Q: What is the target, and where does the binder sit on it?

A: It is a response regulator from Bradyrhizobium, or possibly one domain of it. The site is mostly helical, with some adjoining loop residues, and mixes nonpolar side chains with polar and charged ones. Every structure and binding verdict here comes from computation, not experiment.

Q: The target sequence is: MVVEDEYLIALELETQLTTAGYRVIGPASDVDGALELLNASRPDAAILDVNLAGEWVTPVAQALKAMSVPYILASGYIAADFEAHPILRDAVNVGKSWRPEFLLKSLRDALNGV

The starting binder, a 126-residue nanobody, is: QVQLVESGGGLVQAGGSLRLSCAASGNIGILYEMGWYRQTPGSQRELVATIITVANYNAGNTNYVDSVKGRFTISGDNAKNTVYLQMSSLKPEDTAVYYCNLEALYSKSDDENDYWGQGTQVTVSS

The two are predicted to dock like this:
């Protein structure tokens, strides 16, 4: 599942994942839309932006954890920014300007329990 | 509006077991935390166990107070909007009124996000 509010970034994520052989659920552009997608189906993994049009992605991460679905972050935020959101602190963060090879490696490691 | 109905309390001898149920009704949303708190006279309510629930899925992220770990198990039945507390190896110090709680973890509404049941008495005799 992809959760990203910027259309062109979401399209690039979907393209990279589809080219690598993944089926993309979403993209979802906000917390409400992501929760509706999770209510409809359980993904194998998720890629989350941290800020969704001024909302923290924290409720989506809470749902994913409750469903035992691994997730990674694609954010410019640093560990100090997550003090109020500890569920996000321990997730792998590939950064805001992620490289495709690092994104795909991080996703594969999450799916394999690394 | 969310309503919570507890059941399954009663009198039991030490070492015995009880199963509490809490059925939720109304507009609950997709993501919420349900659980059990207990209270003795003159004390504040204390957390016993909680579970995070995603609608249409079984809940999985559980939390327990240390004094009940290994003895109590919280579980959910999302088809019935119901959570259960299986209490085993009961002790006299587990005697309390047990309250069901539901907290909405995401809401777009200004409605109340924190709901409580009326309580069910659990009494453990020596």
């Amino acid at each position: 599942m992809v959760v990203e509010d910027e259309y062109l970034i979401a399209l690039e994520l979907e393209t990279q994942l589809t080219t690598a052989g993944y089926r993309v659920i979403g993209p979802a552009s906000d917390v409400d839309g992501a929760l509706e997608l999770l209510n409809a189906s359980r993904p194998d993994a998720a890629i989350l932006d941290v800020n969704l049009a001024g909302e923290w992605v924290t409720p989506v991460a809470q749902a994913l954890k409750a469903m035992s679905v691994p997730y990674i972050l694609a954010s410019g935020y640093i560990a100090a920014d997550f003090e109020a959101h500890p569920i996000l602190r321990d997730a792998v963060n590939v950064g805001k300007s992620w490289r495709p090879e690092f994104l795909l490696k991080s996703l594969r490691d999450a799916l394999n329990g690394v | 509006q969310v309503q919570l109905v507890e059941s399954g309390g009663g009198l039991v001898q030490a070492g015995g077991s009880l199963r509490l149920s809490c059925a939720a009704s109304g507009n609950i949303g997709i993501l919420y935390e349900m659980g059990w708190y207990r209270q003795t006279p003159g004390s504040q309510r204390e957390l016993v166990a909680t579970i995070i629930t995603v609608a249409n899925y079984n809940a999985g992220n559980t939390n327990y107070v240390d004094s009940v770990k290994g003895r109590f198990t919280i579980s959910g039945d999302n088809a019935k909007n119901t959570v259960y507390l299986q209490m085993s190896s009961l002790k006299p110090e587990d005697t309390a009124v047990y309250y069901c709680n539901l907290e909405a973890l995401y809401s777009k509404s200004d409605d109340e996000n924190d709901y409580w049941g009326q309580g069910t008495q659990v009494t453990v005799s020596s």

How are they numbered?

A: Sequentially along each chain, without an antibody numbering scheme. Changes always refer to the binder, and each round is compared with the current lead, initially the starting design.

Q: Hypothetically, would L31T+A59W+Y106R make binding worse or better?

A: Far worse, by prediction, with no reliable pose. In the lead, L31 in CDR1 rests against target P59 and A63, and A59 in CDR2 grazes target A66. Y106 in CDR3 lies across target V31, D32, L35, E55 and P59, hydrogen bonding to E55. Arginine could complement those acids but lacks the ring, while threonine shrinks a nonpolar contact and tryptophan adds bulk. Any of these could be responsible.

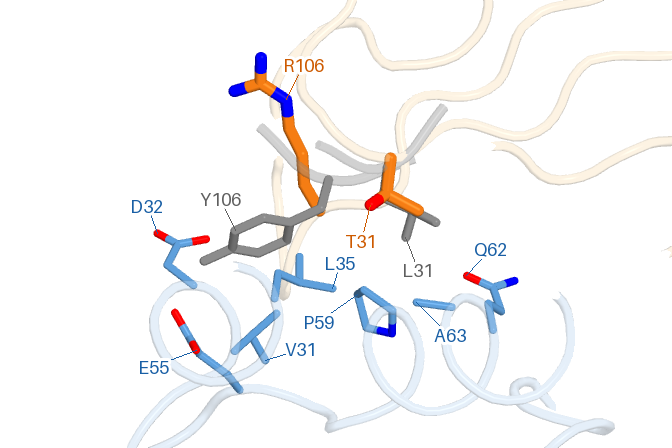
Y106R and L31T near target V31, D32, L35, E55, P59 and A63, with old side chains gray, new ones orange and target residues blue. Only one of the repeated predictions is pictured each time, with dashes for its possible hydrogen bonds; the text counts only contacts that most of the models share.

Q: Does I52R+L105H+Y106T reduce affinity for the target?

A: Yes, predicted affinity falls sharply, and the model cannot settle on a complex. I52 in CDR2 normally contacts target A66, a small nonpolar residue offering nothing to arginine's charge. L105 in CDR3 only brushes target P59 and Q62. Threonine at 106 is probably too short to span the tyrosine's patch.

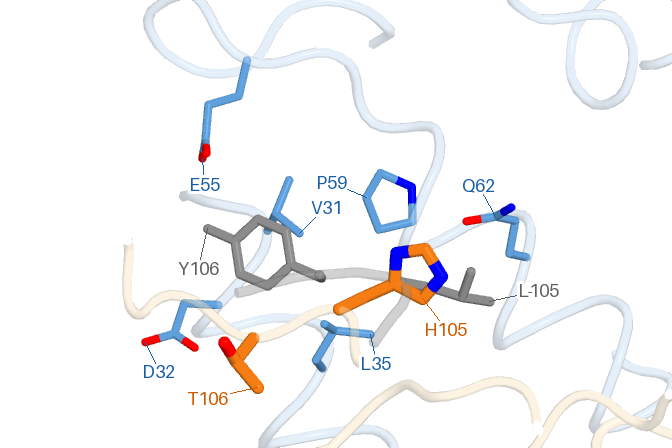
Y106T and L105H, overlaid on the earlier design's pose, near target V31, D32, L35, E55, P59 and Q62.

Q: Does N56Y+Y57L hurt binding?

A: Yes, it is predicted to hurt badly, leaving no trustworthy pose. Both positions are in CDR2. The lead's N56 hydrogen bonds to target N39, while Y57 contacts target N39, S41, R42 and M67 and bonds to the backbone of S41 and R42. Leucine's side chain cannot hydrogen bond, and tyrosine is much bulkier than asparagine, so both polar attachments may be lost.

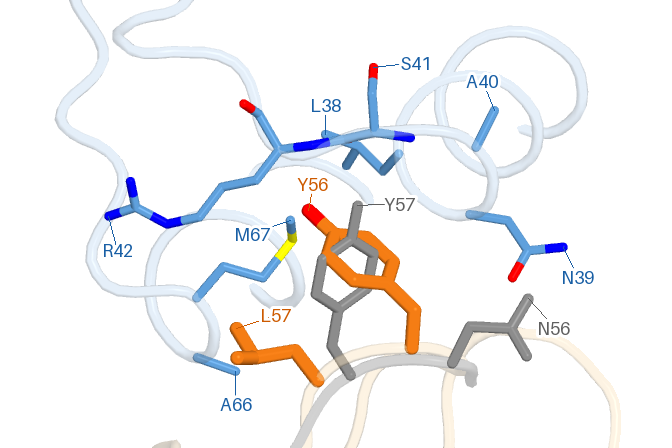
Y57L and N56Y near target L38, N39, S41, R42 and M67.

Q: Can you tell me if V54A+Y106F makes a weaker binder?

A: Yes, a much weaker one in the prediction, with its placement uncertain. V54 in CDR2 sits against target A63 and M67, and alanine offers them less nonpolar surface. Phenylalanine keeps the ring at 106 but drops the hydroxyl that can bond to target E55. Both losses look small, and their effects cannot be separated.

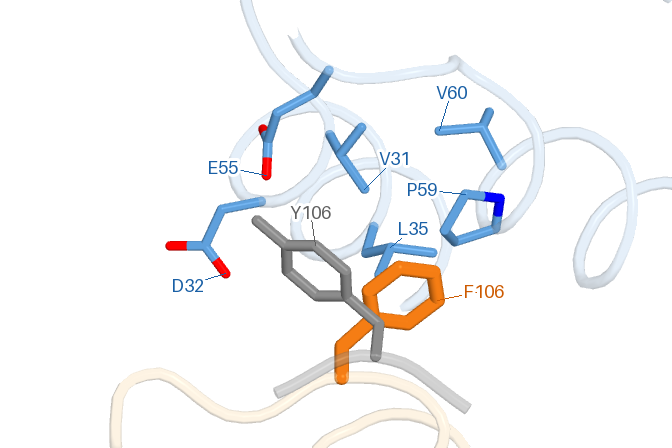
Y106F, overlaid on the earlier design's pose, near target V31, D32, L35, E55 and P59.

Q: Comment on whether I30M+N56Q+N58I favors or disfavors binding.

A: It strongly disfavors predicted binding, and no convincing complex emerges. I30 in CDR1 normally lies against target L35, E36 and N39, while N58 in CDR2 has no stable contact. Methionine is more flexible than isoleucine, and glutamine extends the amide at 56 by one carbon. The fit around target N39 may therefore depend on shape as well as chemistry.

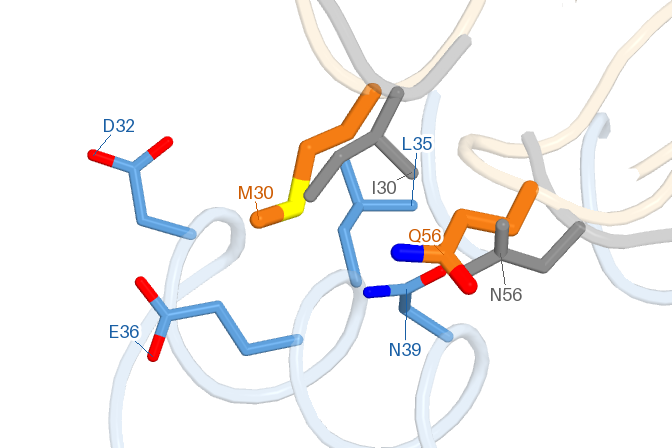
I30M and N56Q near target D32, L35, E36 and N39.

Q: Would L105I+Y106E make binding worse or better?

A: Worse, according to the model. Position 105 stays marginal, just grazing target Q62. E106 still contacts target V31 and L35, but loses the hydrogen bond to E55 and puts negative charge near both D32 and E55, making repulsion a likely cause. Binder Y57 gains a bond to the backbone of target M67, but binder I52 and K108 stop packing against target A66 and D32, respectively.

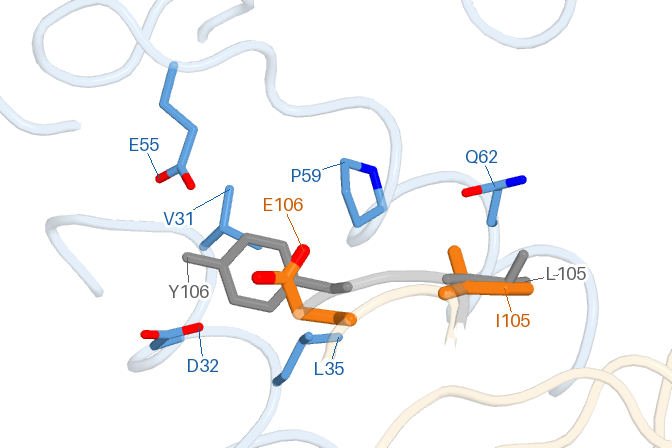
Y106E and L105I near target V31, D32, L35, E55, P59 and Q62.

Q: Does L31Y+N58R reduce affinity?

A: Yes, computed affinity drops steeply, and the binder finds no dependable position. Tyrosine may be too large for leucine's place against target P59 and A63. Binder N58 has no steady contact to lose, though arginine there could disturb its loop.

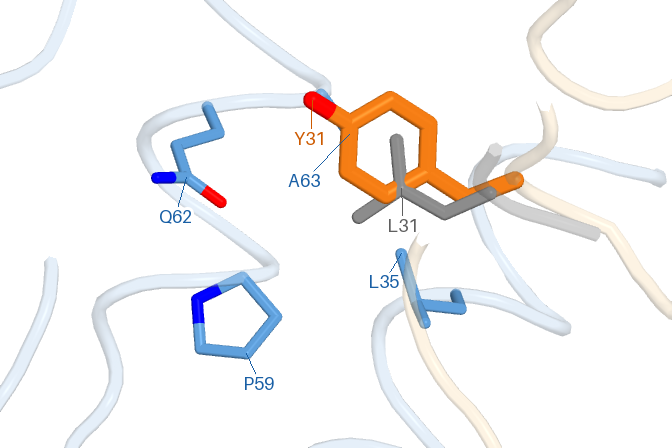
L31Y near target L35, P59, Q62 and A63.

Q: Does L31V+L105Y hurt binding?

A: Yes, severely in the prediction, which yields no credible pose. Valine keeps binder position 31 nonpolar but may not reach target P59 and A63 as leucine does. Tyrosine at 105 also puts a large ring where the lead only skims target P59 and Q62.

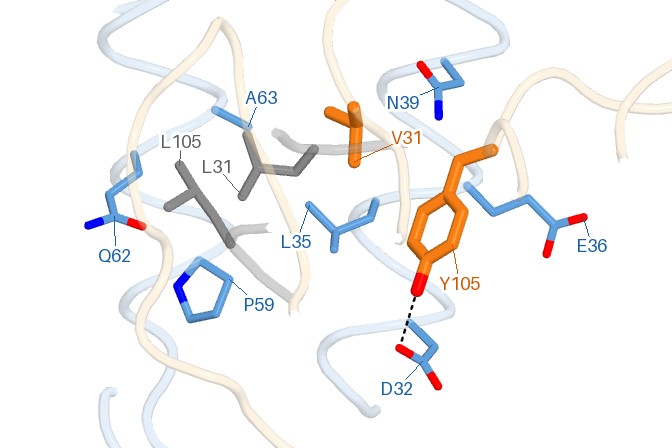
L31V and L105Y near target L35, P59, Q62 and A63.

Q: Is the binder weaker with L31F+V54T+Y106W?

A: Yes, it is expected to be far weaker, with no well-defined pose. Larger rings at binder positions 31 and 106 could crowd each other, since both original residues contact target P59. Threonine resembles valine in shape but brings a hydroxyl to the nonpolar target residues A63 and M67.

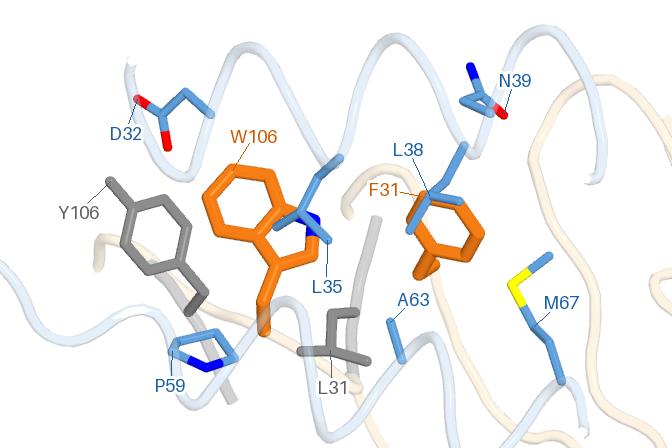
Y106W and L31F near target D32, L35, P59, A63 and M67.

Q: Does I30L+N56L+Y57F favor or disfavor binding?

A: It heavily disfavors modelled binding, leaving the arrangement unresolved. Leucine at 56 cannot make asparagine's side-chain bond to target N39, and phenylalanine lacks tyrosine's hydroxyl for the target backbone at S41 and R42. Losing both polar groups is a plausible cause, though altered branching at binder position 30 may contribute.

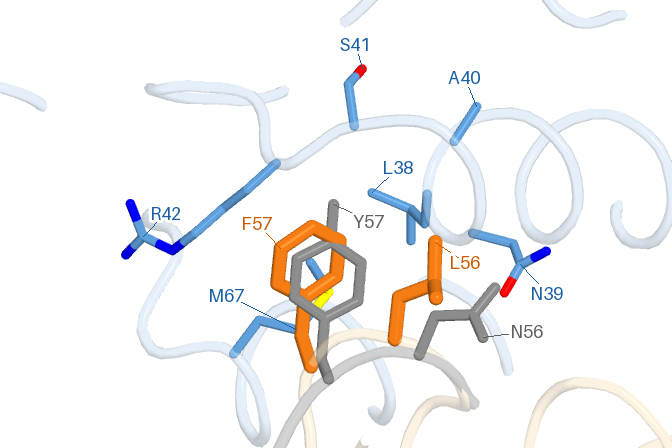
Y57F and N56L near target L38, N39, S41, R42 and M67.

Q: Hypothetically, would A55R+Y57Q make binding worse or better?

A: Better, by prediction, and this becomes the current lead. Q57 gives up the tyrosine's contacts with target S41 and R42, hydrogen bonding instead to the backbone of L38 and N39 while still touching M67. An amide suits exposed backbone because it can both donate and accept hydrogen bonds. R55 in CDR2 only grazes target N39, as alanine does. The contacts point toward Q57, but neither change is tested alone.

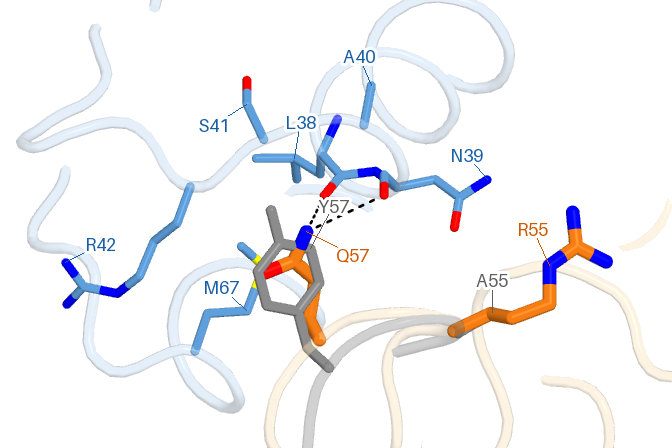
Y57Q and A55R near target L38, N39, S41, R42 and M67.

Q: Does I30F+L31D+K108R reduce affinity?

A: Yes, predicted affinity is far below the new lead's, with no reliable complex. Binder L31 now contacts target L35, P59 and A63, a nonpolar patch where aspartate would be costly to bury. Phenylalanine may crowd position 30. Arginine in CDR3 retains the charge behind K108's salt bridge to target D32, though whether that bridge survives is unknown.

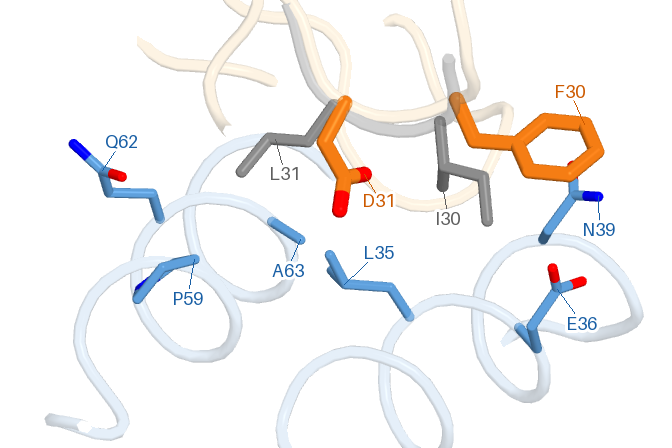
I30F and L31D, overlaid on the earlier design's pose, near target L35, E36, N39, P59 and A63.

Q: Does L31F+L105Y+Y106D hurt binding?

A: Yes, the predicted damage is large, and no pose is convincing. Aspartate removes the ring covering target V31, L35 and P59 and, like glutamate earlier, would bring negative charge toward D32 and E55. The added rings at binder positions 31 and 105 have each appeared in another losing combination.

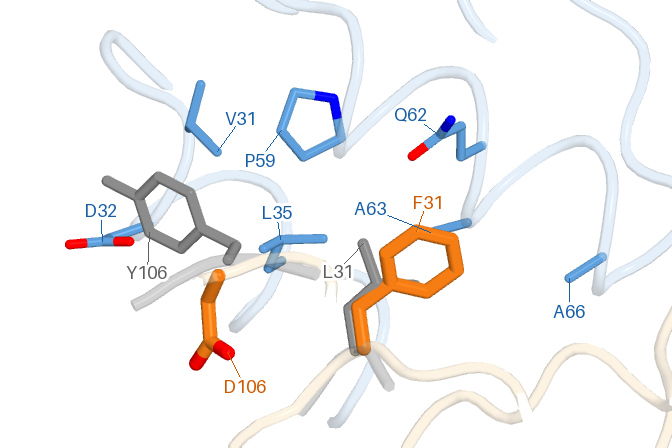
L31F and Y106D near target V31, D32, L35, P59 and A63.

Q: Can you tell me if I30T+L31R+Y106V makes a weaker binder?

A: Yes, much weaker as modelled, with no clear placement. All three original residues contact target L35. Threonine and valine offer it less nonpolar surface, and arginine introduces a charge, so that shared contact probably suffers. Valine also cannot keep the side-chain bond to target E55.

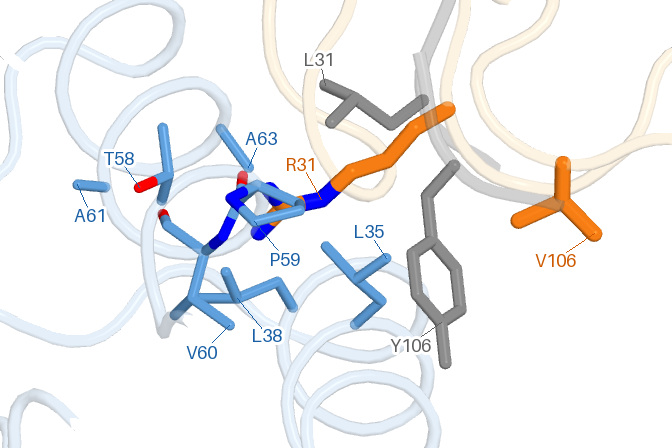
L31R and Y106V, overlaid on the earlier design's pose, near target L35, L38, P59 and A63.

Q: Comment on whether V54I+R55P favors or disfavors binding.

A: It disfavors predicted binding. I54 keeps target A63 and M67 and adds a contact with N39, which P55 still only brushes. Next door, binder N56 trades its side-chain hydrogen bond to target N39 for one through its own backbone. Proline's rigidity or isoleucine's bulk may shift the loop enough to outweigh the added contact.

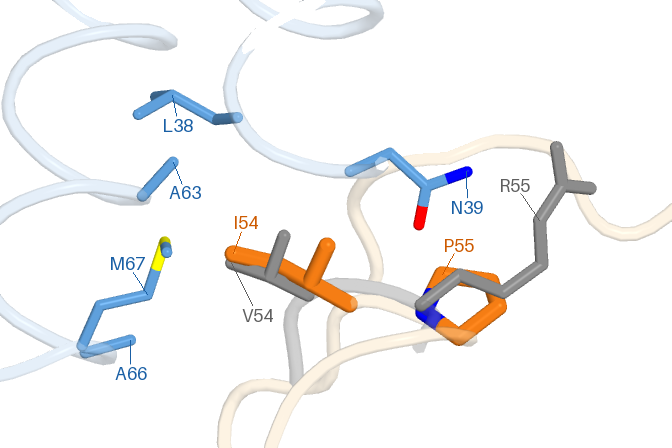
V54I and R55P near target L38, N39, A63, A66 and M67.

Q: Would G29P+T53R+S109P make binding worse or better?

A: Better in the prediction, so it becomes the current lead, retaining A55R+Y57Q. These positions, in CDR1, CDR2 and CDR3 respectively, have no steady target contact before or after. Elsewhere, binder L31 gains target Q62 and binder A59 settles against target A66 and M67, while K108 stops packing against target D32. The prolines might stiffen their loops, but the contacts do not reveal which change helps, or how.

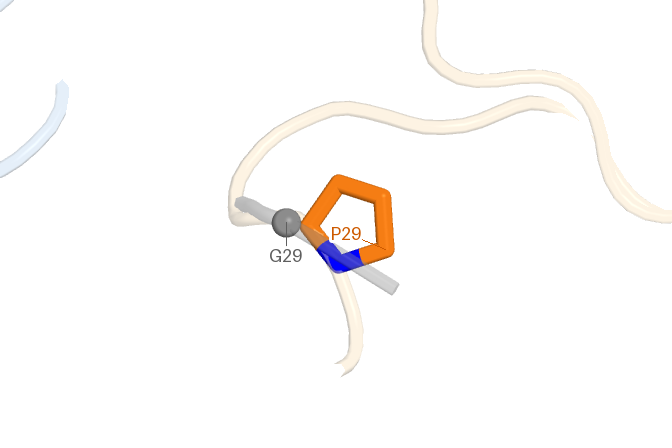
G29P, with no target residue close enough to be drawn.

Q: Does Q57E+L105S reduce affinity?

A: Yes, expected affinity falls a long way, and the pose becomes uncertain. Glutamate has nearly glutamine's shape but cannot ordinarily donate a side-chain hydrogen bond, which would matter if the partners are backbone carbonyls of target L38 and N39. L105 only grazes target Q62, but serine there could still affect CDR3.

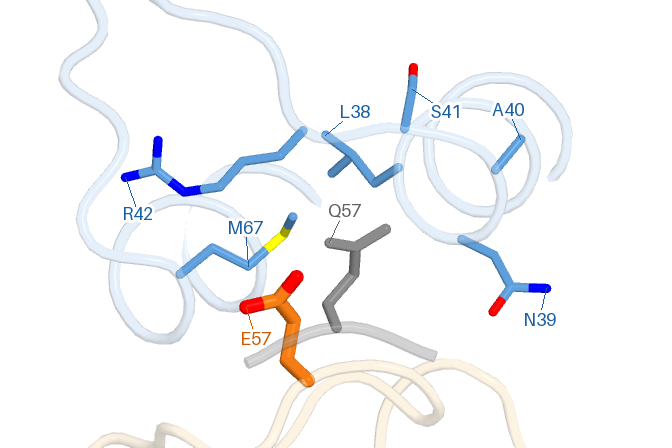
Q57E near target L38, N39, S41, R42 and M67.

Q: Which design comes out best overall?

A: The one carrying G29P+T53R+A55R+Y57Q+S109P. It is predicted to bind far better than the start, with moderate confidence in the interface. Its sequence is: QVQLVESGGGLVQAGGSLRLSCAASGNIPILYEMGWYRQTPGSQRELVATIIRVRNQNAGNTNYVDSVKGRFTISGDNAKNTVYLQMSSLKPEDTAVYYCNLEALYSKPDDENDYWGQGTQVTVSS

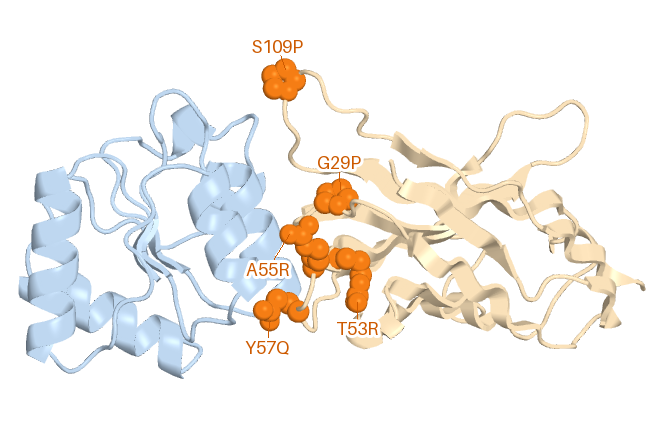
The whole final complex, with the target pale blue, the binder pale orange and side chains that differ from the start as orange spheres.

Q: What does this target want from a binder?

A: The predictions favor medium-sized aliphatic side chains on its helices: binder I30 against target L35, E36 and N39, L31 against L35, P59, Q62 and A63, V54 against A63 and M67, and I52 against A66. They also favor tyrosine at binder position 106, covering target V31, L35 and P59 while bonding to E55.

Around target N39, they favor hydrogen-bonding side chains. In the final model, binder R55 and N56 both bond to it, and Q57 bonds to the backbone of target L38 and N39. Nearby, binder A59 and framework N61 contact target A66, and framework G60 pairs with it backbone to backbone.

The predictions argue against acids at binder positions 57 and 106, charge or rings at 31, and purely nonpolar side chains at 56 and 57. Because every round combines changes, these are tendencies, not isolated effects. Overall, they favor preserving the nonpolar contacts and Y106 while tuning the polar groups near target N39 and the loop positions outside the interface.